Designing a minibinder for a UbiC transcription regulator-associated domain

The starting design is a 72-residue minibinder that lies along a strand of the UbiC transcription regulator-associated domain-containing protein from Escherichia coli. All structures and binding effects here are computed predictions, not laboratory measurements.

Target: MWHVKRVRYRKQKPVALEETWMPLALFPDLTWQVMENSKYHFIEEVKKMVIDRSEQEIIPLMPTEEMSRLLNISQTKPILEKVSRGYLVDGQVFEYSRNAFNTDDYKFTLIAQRKSPR

Starting design: RTLVLSVKPDGDDDDNDDDITVFVMYPEDDDNDDITVTVNGIPLTLTGNKKKLTATITLNGLTITVTLEWEN

A model of the two together, with the target as the first chain:
Amino acid sequence: MWHVKRVRYRKQKPVALEETWMPLALFPDLTWQVMENSKYHFIEEVKKMVIDRSEQEIIPLMPTEEMSRLLNISQTKPILEKVSRGYLVDGQVFEYSRNAFNTDDYKFTLIAQRKSPR
Amino acid sequence: RTLVLSVKPDGDDDDNDDDITVFVMYPEDDDNDDITVTVNGIPLTLTGNKKKLTATITLNGLTITVTLEWEN
């Protein structure tokens, strides 16, 4: 497995820990430049893989020791985690990710609109 | 085994509003430690030994120290 860890800071405050795993067997040629810039272009246009779907969960949880250390928060402070699995059309998982967010500055939002009359 | 990441930003908080991304990429194979560390897309040079690696960068008066350590 390729393992990628990202820690994101806003105004010197750690606000997100993002982790990604990608199979070495599918991506022996994966580079950091690809992971930073053009991951889905590489998967679809260079590797010629066909992505079927992404399954995502938004989970409230108490921080792990790693989350607490990297996000500089108490293990008693609730956070939001997004867990994602990317599937190819043949059913293989090509990507697994976990994204932990500091809830002081993050919330999950969406806008649900009624269909406009035509 | 587990790769333990530590990040220590140090600098003048009042003057730096920039967003920072610390990026670490490595294979989980035991045979090779091909580790990449970047800060805002700038690759860093890792120094140290096989058990503990450190990299440092200064951006606009903010010094960022990244430490990688293997843990059983």

The binder's second strand pairs backbone to backbone with the target from His3 to Tyr9, with binder Phe23 and Met25 reaching the helix bearing target Trp32 and Met35. Its first strand runs past target Lys5, Arg69 and Leu70. Each trial mutates the incumbent, the best binder so far.

1. How do serine 6 to alanine and aspartate 13 to serine affect binding? Predicted binding is about unchanged. Old and new side chains alike only graze the target, near Leu70 and Gln12 respectively, so little seems at stake. The starting design stays.

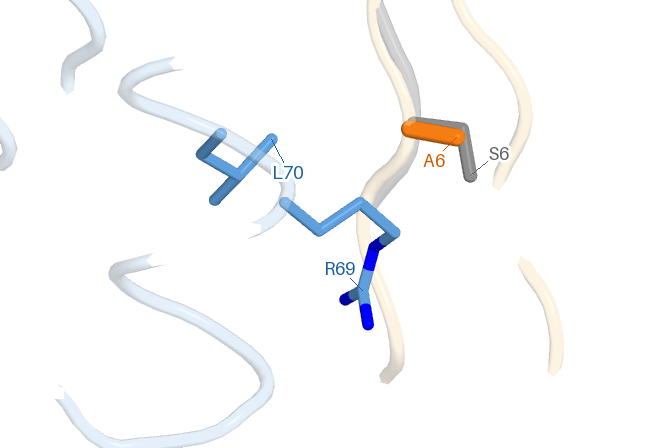
Serine 6 to alanine near target Arg69 and Leu70, with the old side chain gray, the new orange and target residues blue. Dashes in these pictures mark polar contacts in a single prediction; the text counts only contacts that most of the models share.

2. Is binding weaker or stronger with aspartate 13 to leucine and glutamate 28 to tryptophan? Weaker, by prediction. Leu13 settles against target Gln12, but Trp28 lacks the glutamate's hydrogen bonds to target His3 and Trp21, a plausible cost. Neither is kept.

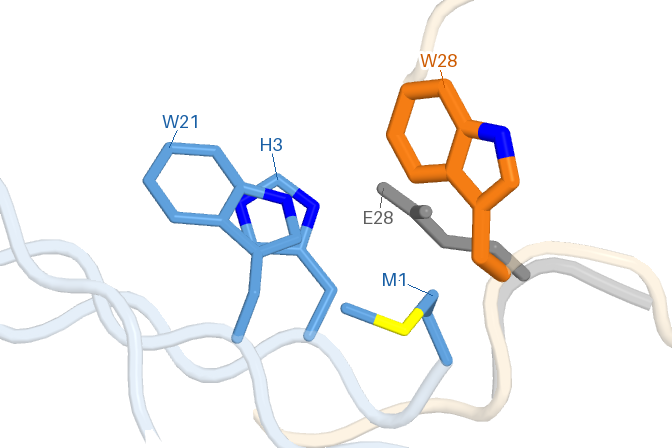
Glutamate 28 to tryptophan, with target Met1, His3 and Trp21.

3. What is the expected effect of serine 6 to aspartate and proline 9 to leucine? They are expected to enhance binding. Asp6 turns a glancing contact into a salt bridge with target Arg69, while Leu9 keeps proline's contact with target Tyr9 and adds Gln12. Either could contribute, and both enter the incumbent.

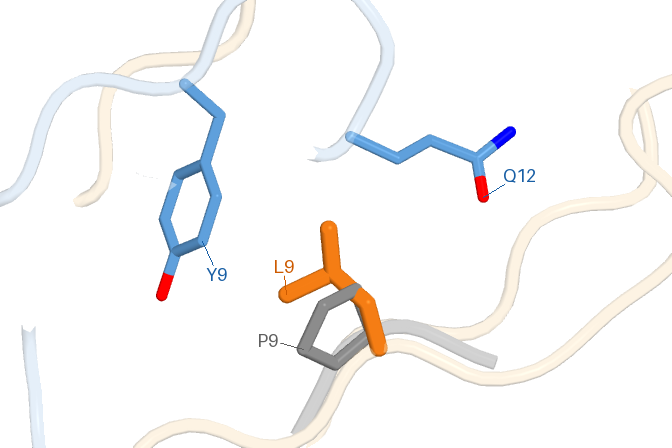
Proline 9 to leucine, with target Tyr9 and Gln12.

4. Would glycine 11 to serine, proline 27 to lysine, threonine 36 to valine and leucine 62 to isoleucine raise or lower binding? Raise it, the prediction says. Lys27 reaches target Leu24 as well as Trp2, and may suit a strand better than proline. Ser11 brushes target Gln12, while Val36 and Ile62 keep their predecessors' contacts with target Trp32 and Gln12. No single mutation can be credited; all carry forward.

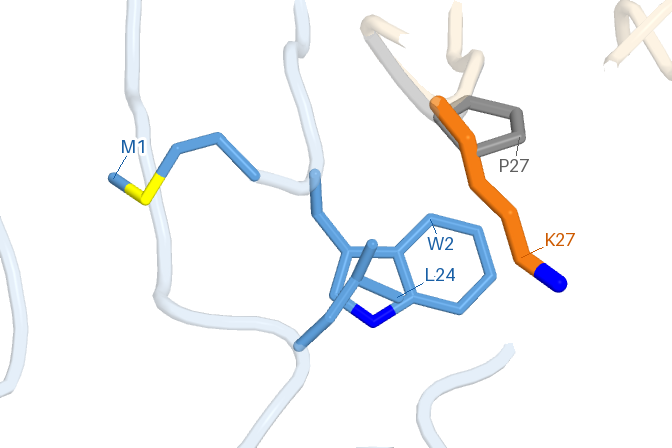
Proline 27 to lysine, with target Met1, Trp2 and Leu24.

5. With leucine 9 to tyrosine, isoleucine 20 to methionine, threonine 21 to asparagine and isoleucine 62 to threonine, is the complex more or less stable? Less stable, as modelled. The new tyrosine hydrogen-bonds to target Gln12's backbone, and Met20 preserves the strand pairing. However, Asn21 keeps only a hydrogen bond to target Arg8, and Thr62 draws back from Gln12. Lost packing may outweigh the gain, and the incumbent stands.

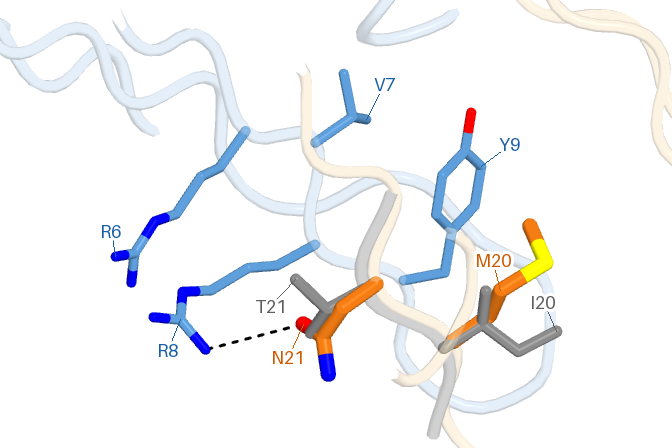
Isoleucine 20 to methionine and threonine 21 to asparagine, with target Arg6, Val7, Arg8 and Tyr9.

6. How do leucine 5 to isoleucine, valine 22 to phenylalanine, phenylalanine 23 to isoleucine and tyrosine 26 to glutamine change binding? They erode predicted binding. Ile5 keeps leucine's contacts and Phe22 adds packing with target Val7. But Ile23 loses target Val4, Trp32 and Met35, Gln26 loses the side-chain contacts with target His3, and binder Asp6's salt bridge goes. The missing rings are likely contributors. All are dropped.

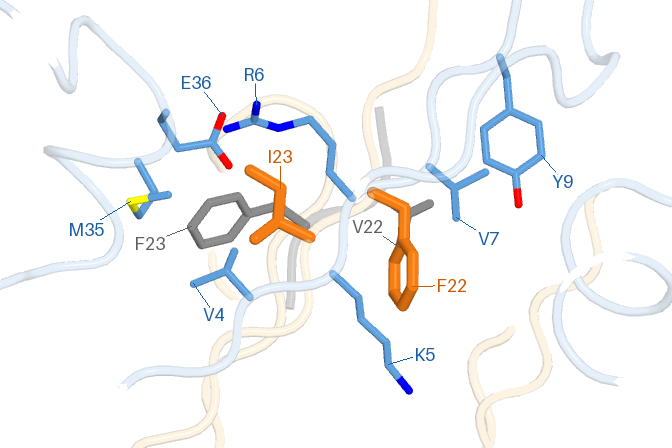
Phenylalanine 23 to isoleucine and valine 22 to phenylalanine, with target Val4, Lys5, Arg6, Val7, Tyr9, Met35 and Glu36.

7. What is the outcome of leucine 3 to asparagine and leucine 5 to arginine? Predicted binding is greatly impaired. Asn3 still hydrogen-bonds to target Lys5, but Arg5 gives up leucine's packing with target Lys5 and Leu70, and the neighbouring salt bridge breaks. A positive charge near target Lys5 and Arg69 is probably unwelcome. Both leucines stay.

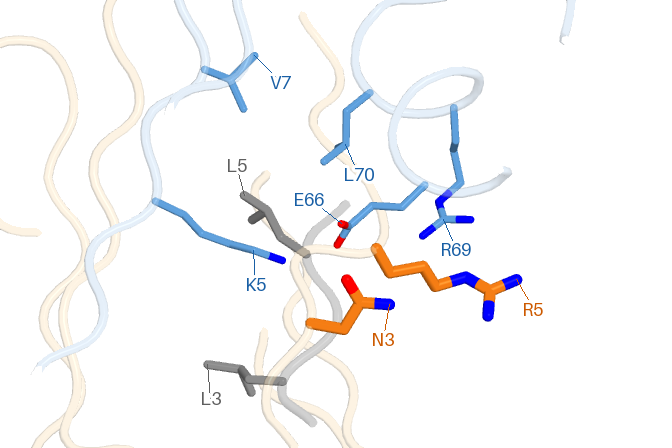
Leucine 5 to arginine and leucine 3 to asparagine, with target Lys5, Val7, Glu66, Arg69 and Leu70.

8. Is binding weaker or stronger with aspartate 30 to glycine and isoleucine 62 to lysine? Stronger, by prediction. Position 30 makes no lasting target contact either way, and Lys62 rests against target Gln12 as isoleucine does, so these contacts do not explain the gain. Elsewhere, binder Leu5 adds a backbone hydrogen bond to target Glu66, and binder Glu28 leans on target Met1. This becomes the incumbent.

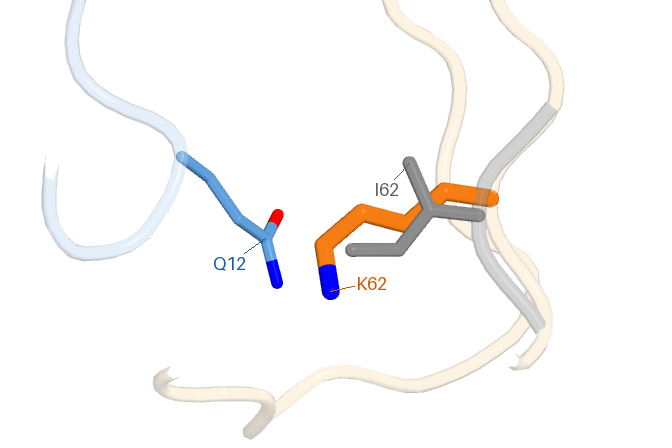
Isoleucine 62 to lysine, with target Gln12.

9. What should we expect from leucine 5 to phenylalanine and phenylalanine 23 to leucine? They are expected to diminish binding. Phe5 trades target Leu70 for Val7 and loses the bond to Glu66. Leu23, like isoleucine earlier, misses target Trp32 and Met35, suggesting that the ring supplies the reach. Neither is kept.

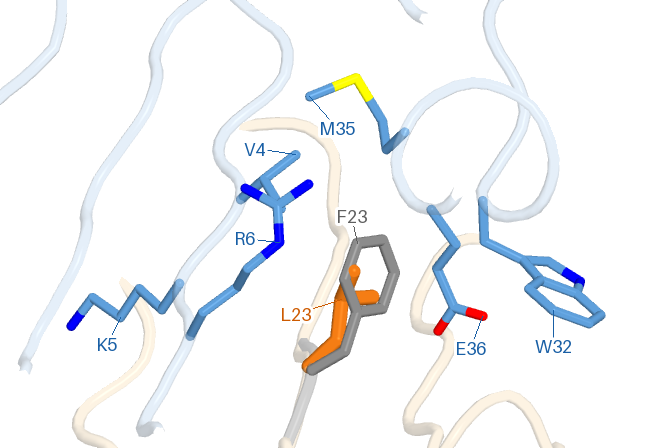
Phenylalanine 23 to leucine, with target Val4, Lys5, Arg6, Trp32, Met35 and Glu36.

10. Relative to the incumbent, would leucine 3 to phenylalanine and proline 43 to phenylalanine raise or lower binding? Lower it, the prediction says. Phe43 meets target Trp32, as proline already does. Phe3 loses the backbone hydrogen bond to target Lys5, and the links to target Glu66 and Arg69's side chain vanish, perhaps because the first strand shifts. The incumbent stands.

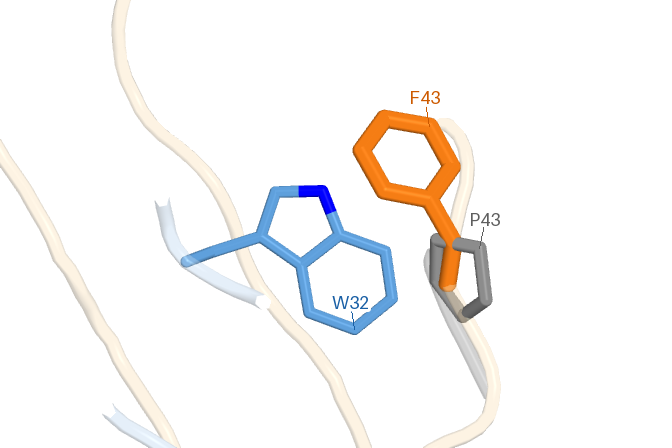
Proline 43 to phenylalanine, with target Trp32.

11. With serine 11 to valine and valine 22 to tyrosine, is the complex more or less stable? Less stable, as modelled. Val11, like serine, only skims target Gln12. Tyr22 gains packing with target Val7 and Tyr9, but may crowd its neighbours: binder Leu9, Ile20 and Thr21 each lose a contact. Both mutations are dropped.

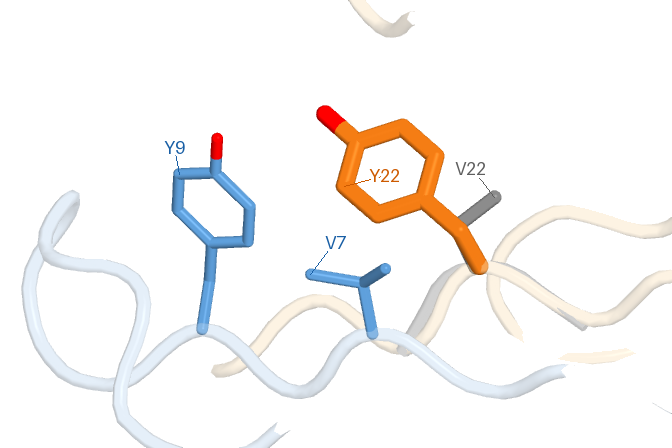
Valine 22 to tyrosine, with target Val7 and Tyr9.

12. How do aspartate 6 to glutamate and glutamate 28 to leucine change binding? They erode predicted binding. Glu6 has the same charge but forms no salt bridge with target Arg69, so length seems to matter. Leu28 still touches target His3 but cannot make glutamate's hydrogen bonds to it or Trp21. The incumbent stays.

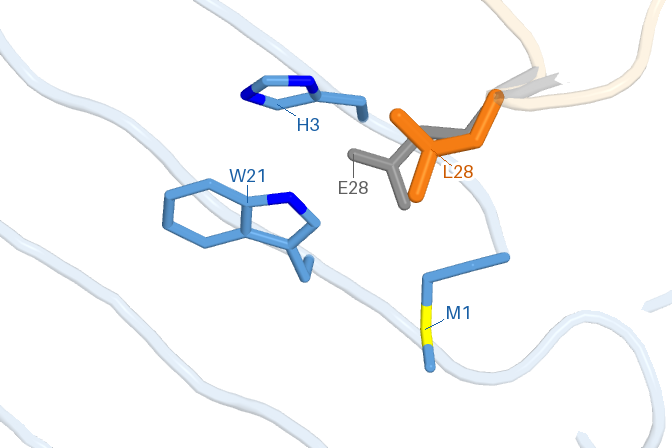
Glutamate 28 to leucine, with target Met1, His3 and Trp21.

13. What is the outcome of valine 7 to glutamine and leucine 9 to methionine? Predicted binding is impaired. Gln7 keeps target Tyr9 and Leu70, adding contact with target Val7 and a hydrogen bond to Tyr9, while Met9 matches leucine's contacts. The contacts leave the decline unexplained. Neither carries forward.

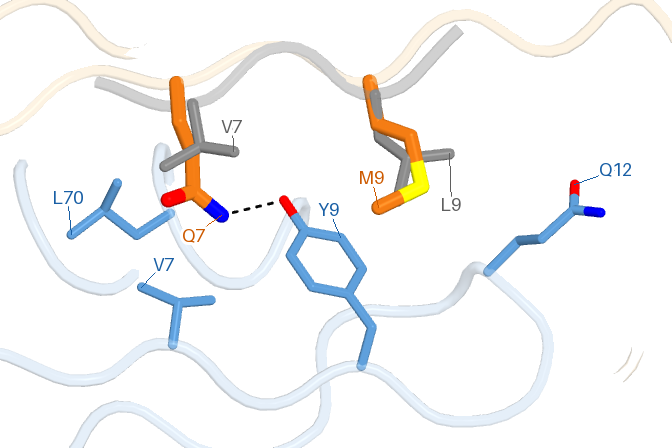
Valine 7 to glutamine and leucine 9 to methionine, with target Val7, Tyr9, Gln12 and Leu70.

14. Is binding weaker or stronger with aspartate 19 to asparagine and threonine 38 to aspartate? Neither, by prediction. Position 19 remains peripheral. Asp38 loses threonine's packing with target Trp32 and Glu36 and replaces a hydrogen bond to Glu36 with a like charge nearby. That looks costly yet scarcely registers. The incumbent stays.

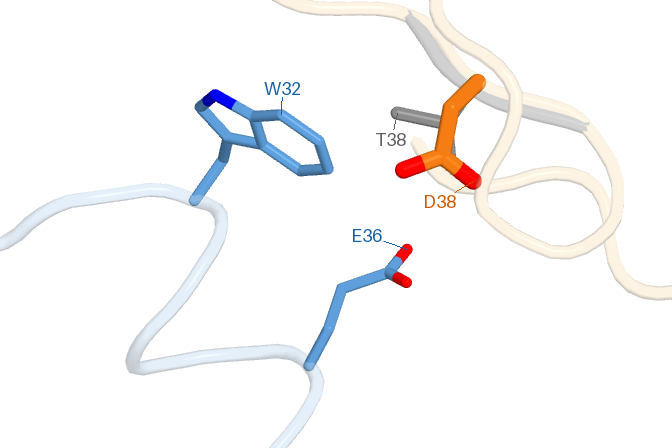
Threonine 38 to aspartate, with target Trp32 and Glu36.

15. What is the expected effect of leucine 3 to proline and valine 7 to methionine? They are expected to diminish binding sharply. Proline, which has no backbone NH, loses the hydrogen bond to target Lys5 and may distort the strand. Met7 leaves target Tyr9 and Leu70 for target Val7. Both are discarded.

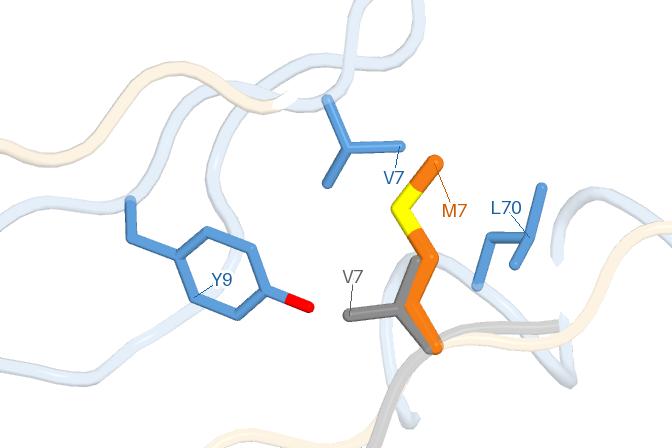
Valine 7 to methionine, with target Val7, Tyr9 and Leu70.

16. Would aspartate 6 to glutamate and tyrosine 26 to leucine raise or lower binding? Lower it, the prediction says. Glu6 again misses the salt bridge, and Leu26 lies against target His3 without tyrosine's side-chain hydrogen bond. The first strand also loses its backbone bonds to target Lys5 and Glu66. The incumbent stands.

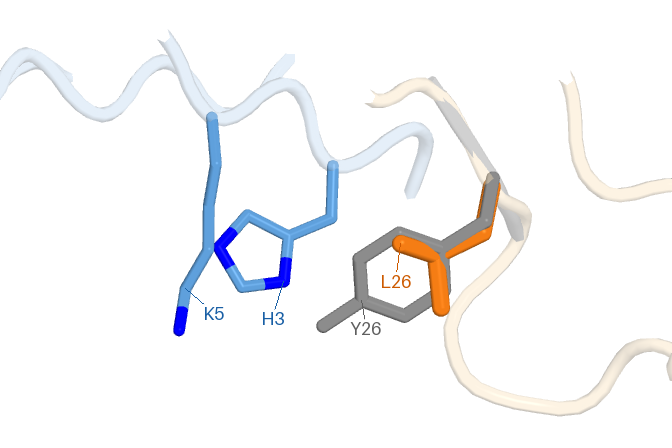
Tyrosine 26 to leucine, with target His3 and Lys5.

17. With leucine 5 to phenylalanine and leucine 9 to tyrosine, is the complex more or less stable? Less stable, as modelled. Phe5 keeps target Leu70 this time but again loses the bond to Glu66. The tyrosine adds no contact beyond leucine's, and binder Lys62 leaves target Gln12. The rings may be too bulky, and neither is kept.

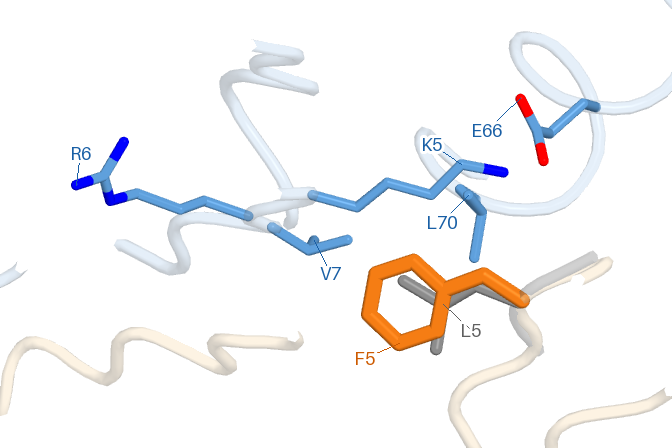
Leucine 5 to phenylalanine, with target Lys5, Arg6, Val7, Glu66 and Leu70.

The overall best comes from trial 8, with a confidently modelled interface and far better predicted binding than the start. It carries Asp6, Leu9, Ser11, Lys27, Gly30, Val36 and Lys62.

Final design: RTLVLDVKLDSDDDDNDDDITVFVMYKEDGDNDDIVVTVNGIPLTLTGNKKKLTATITLNGKTITVTLEWEN

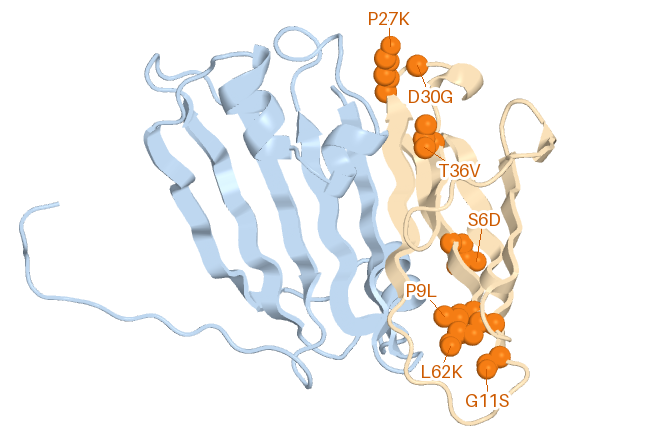
The final complex, target pale blue and binder pale orange, with side chains that differ from the start as orange spheres.

Because mutations always come in groups, preferences at single positions are inferences. The predictions favor a binder strand paired with the target from His3 to Tyr9, with Phe23 and Met25 covering the hydrophobic patch of target Val4, Trp32 and Met35. Binder Tyr26 and Glu28 supply hydrogen bonds to target His3, the glutamate also reaching Trp21. On the first strand, they favor modest hydrophobic side chains (Leu3, Leu5, Val7 and Leu9) and a short acid, Asp6, facing target Arg69. They argue against proline at binder position 3, positive charge at 5, rings at 3, 5, 9 or 22, smaller aliphatic side chains at 23, and losing the hydrogen-bonding groups at 26 and 28.